User: What chemical problem does a binder face on a surface that mixes arginines and lysines with alanines and a phenylalanine? The target is methylated-DNA--protein-cysteine methyltransferase from Oscillospiraceae, and the binder is a 75-residue helical minibinder.

Target sequence: MKKYISSTFEIGQIVMIEEEGSLTNLFIPGENRTSAKRQKENAVEEETPVLRKAKEELREYFSGKRTSFTVPLAPKGTPFQQLVWNALLEIPYGETRTYRQIAEKTGNPKACRAVGAANSRNPIWIMIPCHRVIGKDGGLTGYAGGLDKKSFLLDLERKNSGEK

Starting binder: QSLLERLYDLLYETYYQIMMNEDRIDQNWDRIDDNPGDGRLVRRARRRIRRLERIIRELEEIARITLRMIRRLEQ

Structure prediction before any mutation:
């Protein structure tokens, strides 16, 4: 049985879904590829221990106090998607990688298009840090509307990782 | 270009096509969600979703076979 909560954060309302004690989805309704209605199908609104943990860690992240997450993640996807998402998880807080660097890490630099597709289908925003992947020119690439959330997250991480 | 390189090209194109078909499934669900009272549209969109799901299963089989061939060449 899927369980979900919704809560408001700096970038808007975030829906978090868990199944069997692991987080499976984290998204902003209307900004993901699958509608919130479809993702919440057969899910019950209930703040379980894992959802409470995810909400608290996310609050700590937005306050600048958390740089890594400990909530268990179980994103659903193909083996290739899992390979890409696992590579994203290795990008440290406050750092970025290019799509080519991720493609090379998954075994073939020619896989950039497929890596980009997998990155855009990340079901657990922020905790699987798809926002930390950028174009080779340092640009955020694509439409500015989706880019404002990505830019916000990158700026937050840069500000709070500003070591001297 | 070597056979191994051709197999990797096929593998990653196959992965990409799976995701493009997943996008098409999502688009059909959006059509259903946006038009809940249009029975004809909903029925057609559900048929497309089932067809796309079959296409994805075929692509997944191609990817599996391609990956097995790659693994044998790299032994």

Advisor: It has to cover nonpolar patches while leaving the charged groups beside them paired or in water. The starting design does this mainly with its first helix. All structures and binding outcomes here are predictions, with no experiments behind them.

User: Each edit changes the binder and is compared with the parent sequence, the best design so far. True or false: with E22T and E60L, the binder is predicted to bind less well.

Advisor: True, far less well. Binder E22 hydrogen-bonds to target Q81 and forms a salt bridge with R121, while E60, on the second helix, grazes target T78. The variant has no reliable placement, so lost charge pairing is only a possible cause. The parent stays.

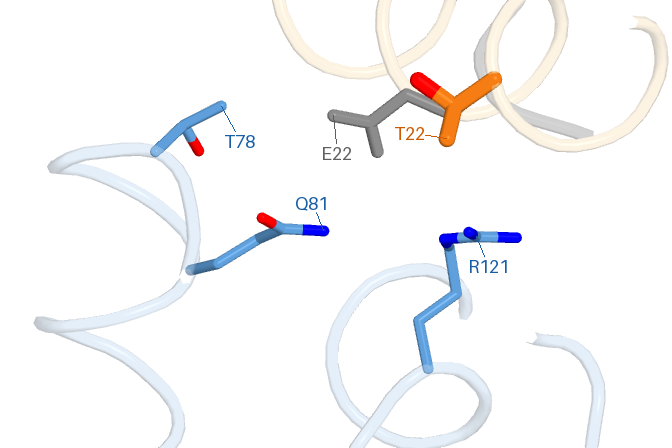
E22T near target T78, Q81 and R121, with the old side chain gray, the new one orange and target residues blue. Here and below, any dashes link polar atoms that lie close in one sampled model; a bond that most other predictions lack is treated as absent in the text.

User: Are Y16R, M19I and W29D expected to increase affinity?

Advisor: No, a large decrease is expected, and the docking becomes uncertain. In the parent, Y16 and M19 cover the target's alanine patch around A114 and A117, and W29 rests on target R38. The edits remove aromatic surface and put a positive charge near target R113, either of which could hurt.

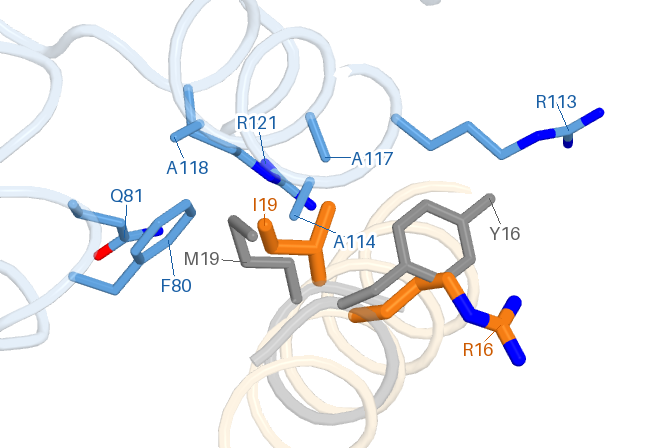
M19I and Y16R near target F80, R113, A114, A117 and R121.

User: Does the E22P, E60Q variant hold on more tightly?

Advisor: Seemingly not; its predicted grip loosens greatly. P22 still touches target R121 but loses the polar bonds, and Q60 leaves target T78. Binder D26 also loses its salt bridge to R121, perhaps because proline distorts the helix.

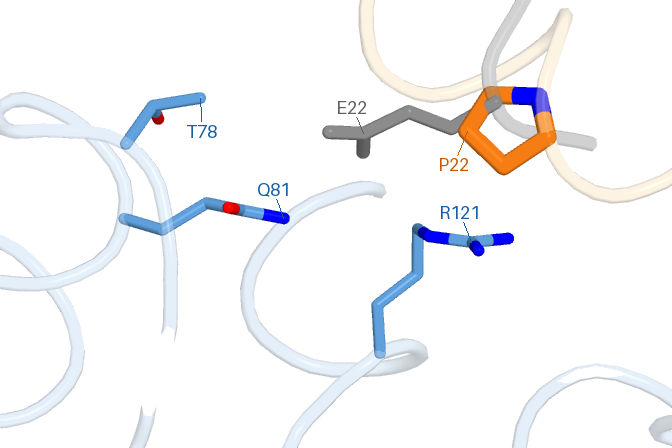
E22P near target T78, Q81 and R121.

User: Consider M19F, E22M and D23N. Do they raise, lower or preserve binding?

Advisor: They raise predicted binding, and this becomes the parent sequence. F19 sits on target A117 and R121, a narrower footprint than methionine's. M22 lies against R121, and N23 replaces salt bridges to target R33 and R121 with hydrogen bonds, while D26 keeps its charge pairing with R121. Arginine's long stem and flat head may welcome nonpolar cover, though no edit can be credited alone.

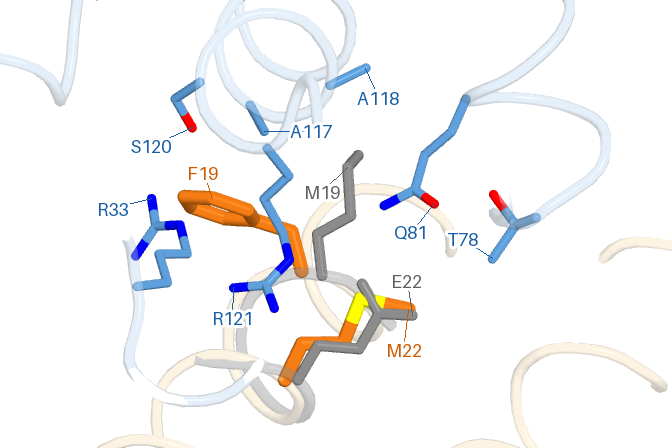
M19F and E22M near target R33, Q81, A117 and R121.

User: With Y15F and E60Q, does the binder become less sticky?

Advisor: Yes, it is predicted to be less sticky. F15 meets target F80 just as tyrosine does, and Q60 gives up only a faint touch on target T78. The contacts hardly explain the loss.

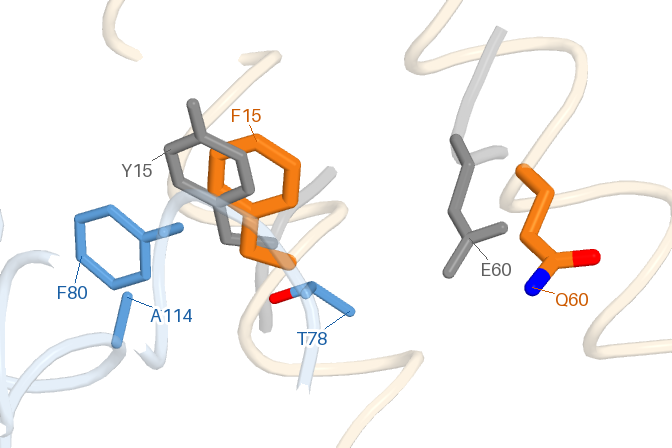
Y15F and E60Q near target T78, F80 and A114.

User: True or false: Y15N with A63V weakens predicted binding.

Advisor: True, and greatly. N15 stays against target F80 and adds a hydrogen bond to T78. V63, where alanine has no lasting contact, reaches target P79, as does binder L67. The new contacts may not repay the loss of an aromatic ring, or valine may crowd the fit.

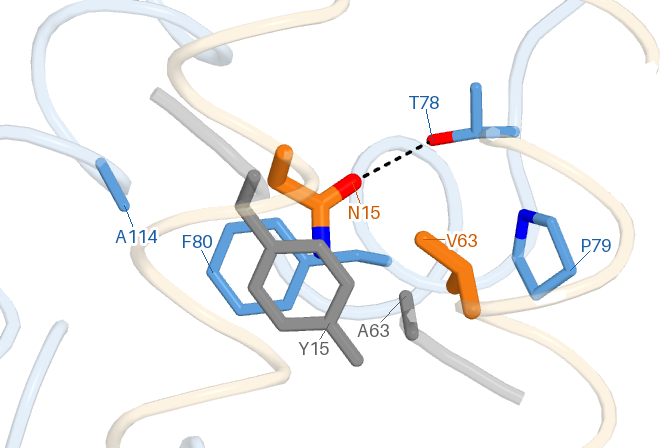
Y15N and A63V near target T78, P79 and F80.

User: Should Y15H and M22R increase affinity?

Advisor: No, a steep fall is expected, with no trustworthy bound arrangement. Histidine offers target F80 a smaller, more polar ring, and arginine brings a like charge to where methionine covers target R121. Both are plausible liabilities.

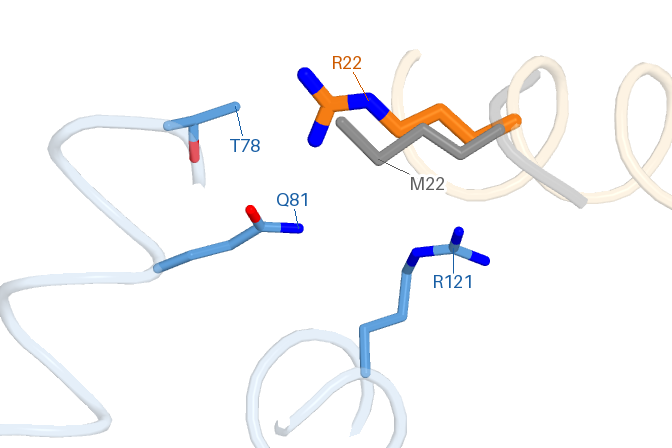
M22R near target T78, Q81 and R121, with the variant laid onto the earlier design's pose.

User: Does the Y16W, F19L, E60M variant grip more tightly?

Advisor: Seemingly not; its modelled grip is much looser. W16 keeps target R113 but trades A117 for A114. L19 leaves target R121 and spreads onto F80, Q81 and A118, while M60 skims T78 as glutamate does. Reshaping the pair over the alanine patch seems the likelier cause.

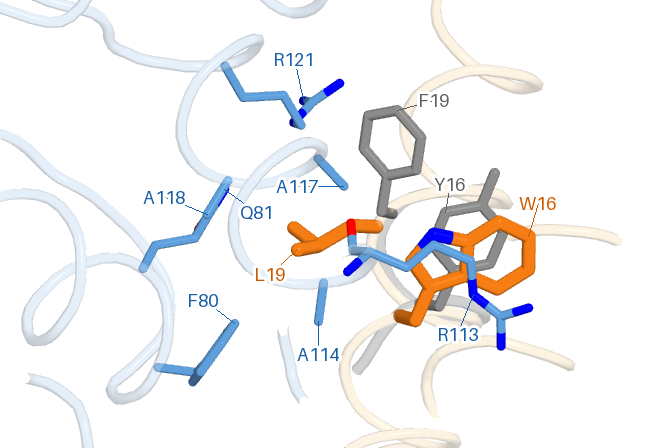
F19L and Y16W near target F80, R113, A114, A117 and R121.

User: Consider Y8F, Y12F and Y15F. Is binding raised, lowered or preserved?

Advisor: Lowered, in the prediction. F8 slackens against target N108, F12 swaps target A114 for F80, and F15 stays on F80. Each edit removes a hydroxyl. These might help position the rings or face water, but none makes a steady hydrogen bond to the target.

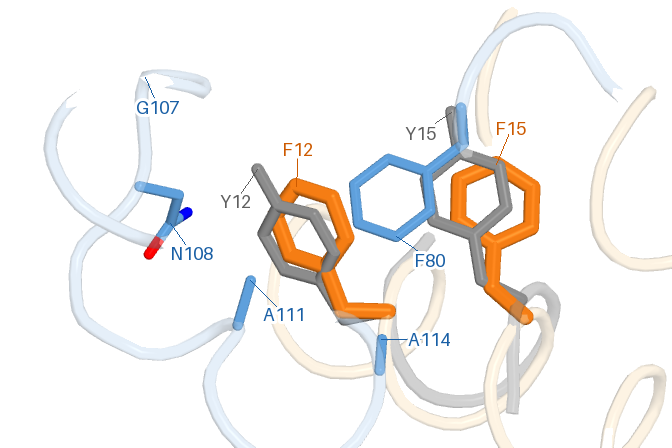
Y12F and Y15F near target F80, N108, A111 and A114.

User: Do Y15L, Y16W and W29E make the binder less sticky?

Advisor: Yes, far less by prediction, and the complex has no dependable geometry. The edits remove the rings resting on target F80 and on T34 and R38, and enlarge the one beside R113. Glutamate could pair with R38, but it does not rescue this combination.

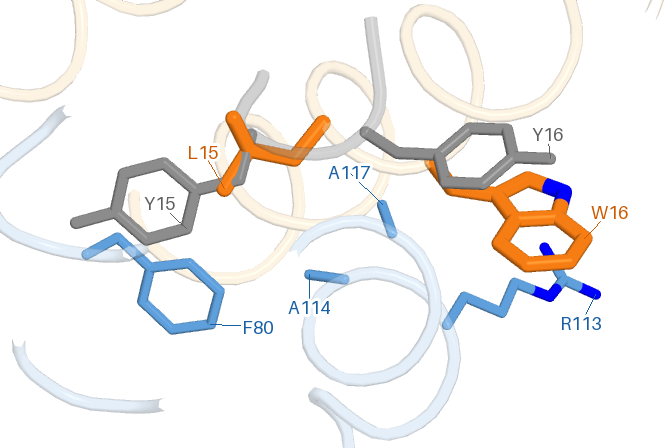
Y16W and Y15L near target F80, R113, A114 and A117.

User: True or false: with Y8R, Y15P and I32P, predicted binding falls below the parent's.

Advisor: True, far below, with no credible docking. Binder Y8 and Y15 normally lean on target N108 and F80. I32 has no regular target partner, but prolines at 15 and 32 remove backbone hydrogen bonds and probably disrupt the main binding helix.

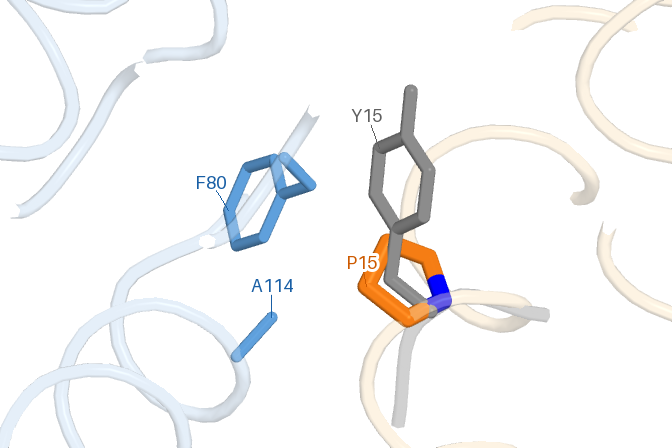
Y15P near target F80 and A114.

User: Are D9L and N23D expected to increase affinity?

Advisor: No, a decrease is expected. L9 touches target K110 but cannot keep aspartate's salt bridge. D23 regains salt bridges to target R33 and R121, and binder F19 widens its contact. Either the K110 pairing outweighs those gains or position 23 is better neutral.

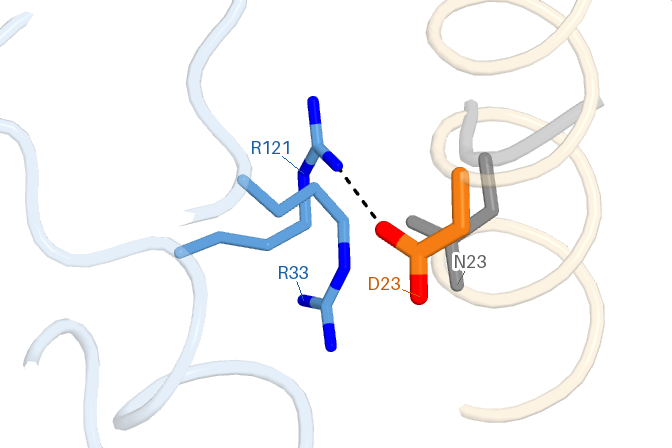
N23D near target R33 and R121.

User: Does the M22N, D26H variant hold on more tightly?

Advisor: Seemingly not; the predicted hold is far weaker and the placement unresolved. In the parent, M22 covers target R121, while D26 pairs with its charge and hydrogen-bonds to the backbone of target S35. Short asparagine and largely neutral histidine probably replace neither role.

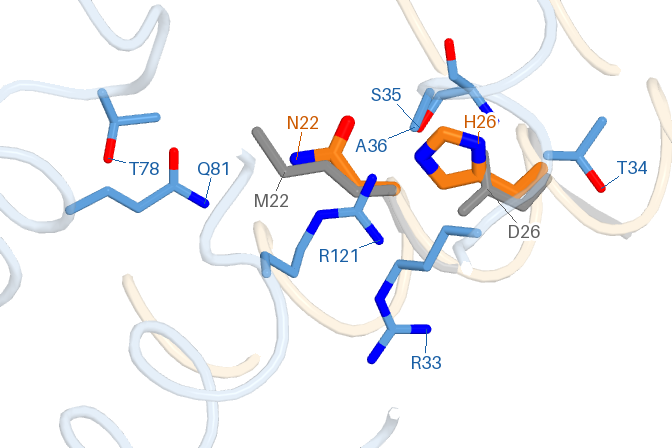
D26H and M22N near target T34, S35, Q81 and R121, with the variant laid onto the earlier design's pose.

User: Consider E5D and D30E. Do they raise, lower or preserve binding?

Advisor: They raise it in the model, making this the parent sequence. D5 just reaches target K110, which E5 does not, and E30 drops aspartate's hydrogen bond to target T34. Binder Y12 gains contact with K110, and F19 and N23 settle against target R33. Charge is unchanged, so a subtle reseating may be responsible.

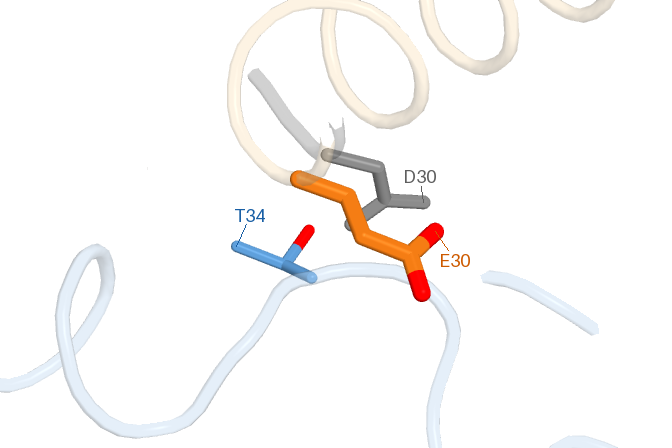
D30E near target T34.

User: With D9S and Y15I, is the binder less sticky?

Advisor: Yes, much less, as computed. S9 loses the salt bridge and scarcely reaches target K110. I15 keeps target F80 and adds A114, while binder Y12 leaves A114. Both the lost charge and the lost ring are suspects.

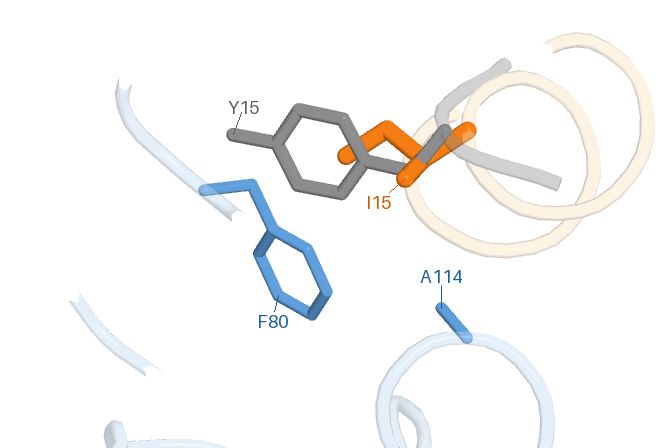
Y15I near target F80 and A114.

User: True or false: Q27A with E60M reduces predicted binding.

Advisor: False; it is predicted to bind better and becomes the parent sequence. Position 27 stays clear of the target, though alanine may steady the helix. M60 now packs against target T78, plausibly using the threonine's methyl group. It only skims T78 alongside Y16W and F19L, so any benefit seems to depend on context.

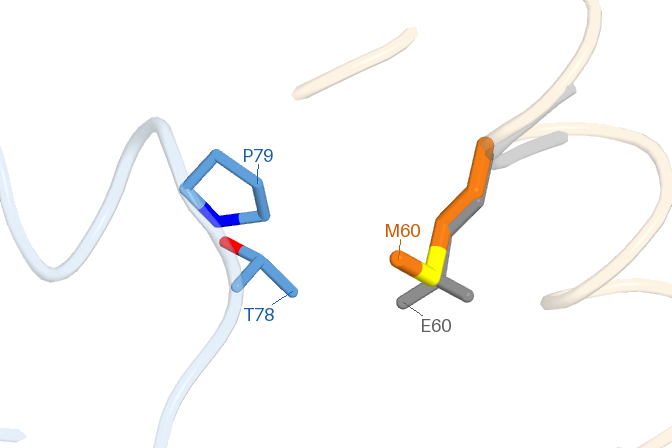
E60M near target T78 and P79.

User: Are F19L and N23Y expected to increase affinity?

Advisor: No, a large drop is expected. L19 again leaves target R121, moving onto Q81 and A118. Y23 trades its hydrogen bond to R121 for bonds to target S120 and the A117 backbone. Meanwhile binder Y8, Y12 and M60 lose target N108, A114 and T78 respectively, suggesting that local gains unseat the wider interface.

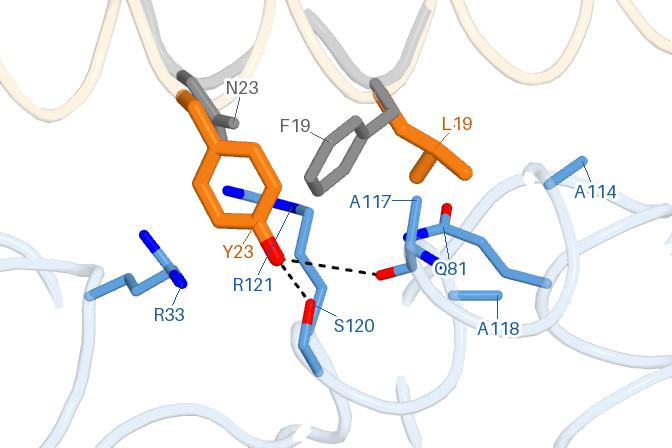
F19L and N23Y near target R33, Q81, A117, S120 and R121.

User: Which design is best overall?

Advisor: The one carrying E5D, M19F, E22M, D23N, Q27A, D30E and E60M. It is predicted to bind far better than the start, with a confidently modelled interface.

Final binder: QSLLDRLYDLLYETYYQIFMNMNRIDANWERIDDNPGDGRLVRRARRRIRRLERIIRELMEIARITLRMIRRLEQ

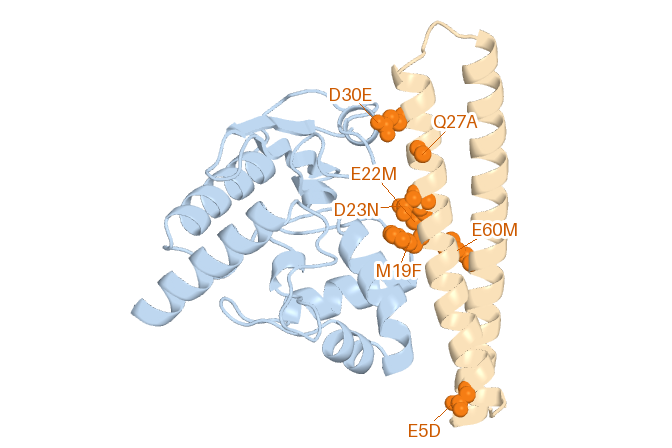
The whole final complex, with the target pale blue, the binder pale orange and side chains that differ from the start as orange spheres.

User: What does this target want from a binder?

Advisor: The predictions favor an unbroken helix with an aromatic face. Binder Y8 and Y12 cover the target around N108 and A111, Y15 meets F80, Y16 lies on R113 and A117, and W29 rests on R38. Target R121 is surrounded by binder F19 and M22 for packing, N23 for a hydrogen bond and D26 for charge. Binder acids D9, E13 and D33 pair with target K110, R113 and K37/R38 respectively, while M60 adds nonpolar contact with target T78.

The predictions disfavor designs with prolines in that helix, replacements for Y15 or Y16, leucine at 19, a short or positive residue at 22, or no acid at 9 or 26. Because the edits come in groups, these preferences are inferences, and extra contacts alone are a poor guide to predicted binding.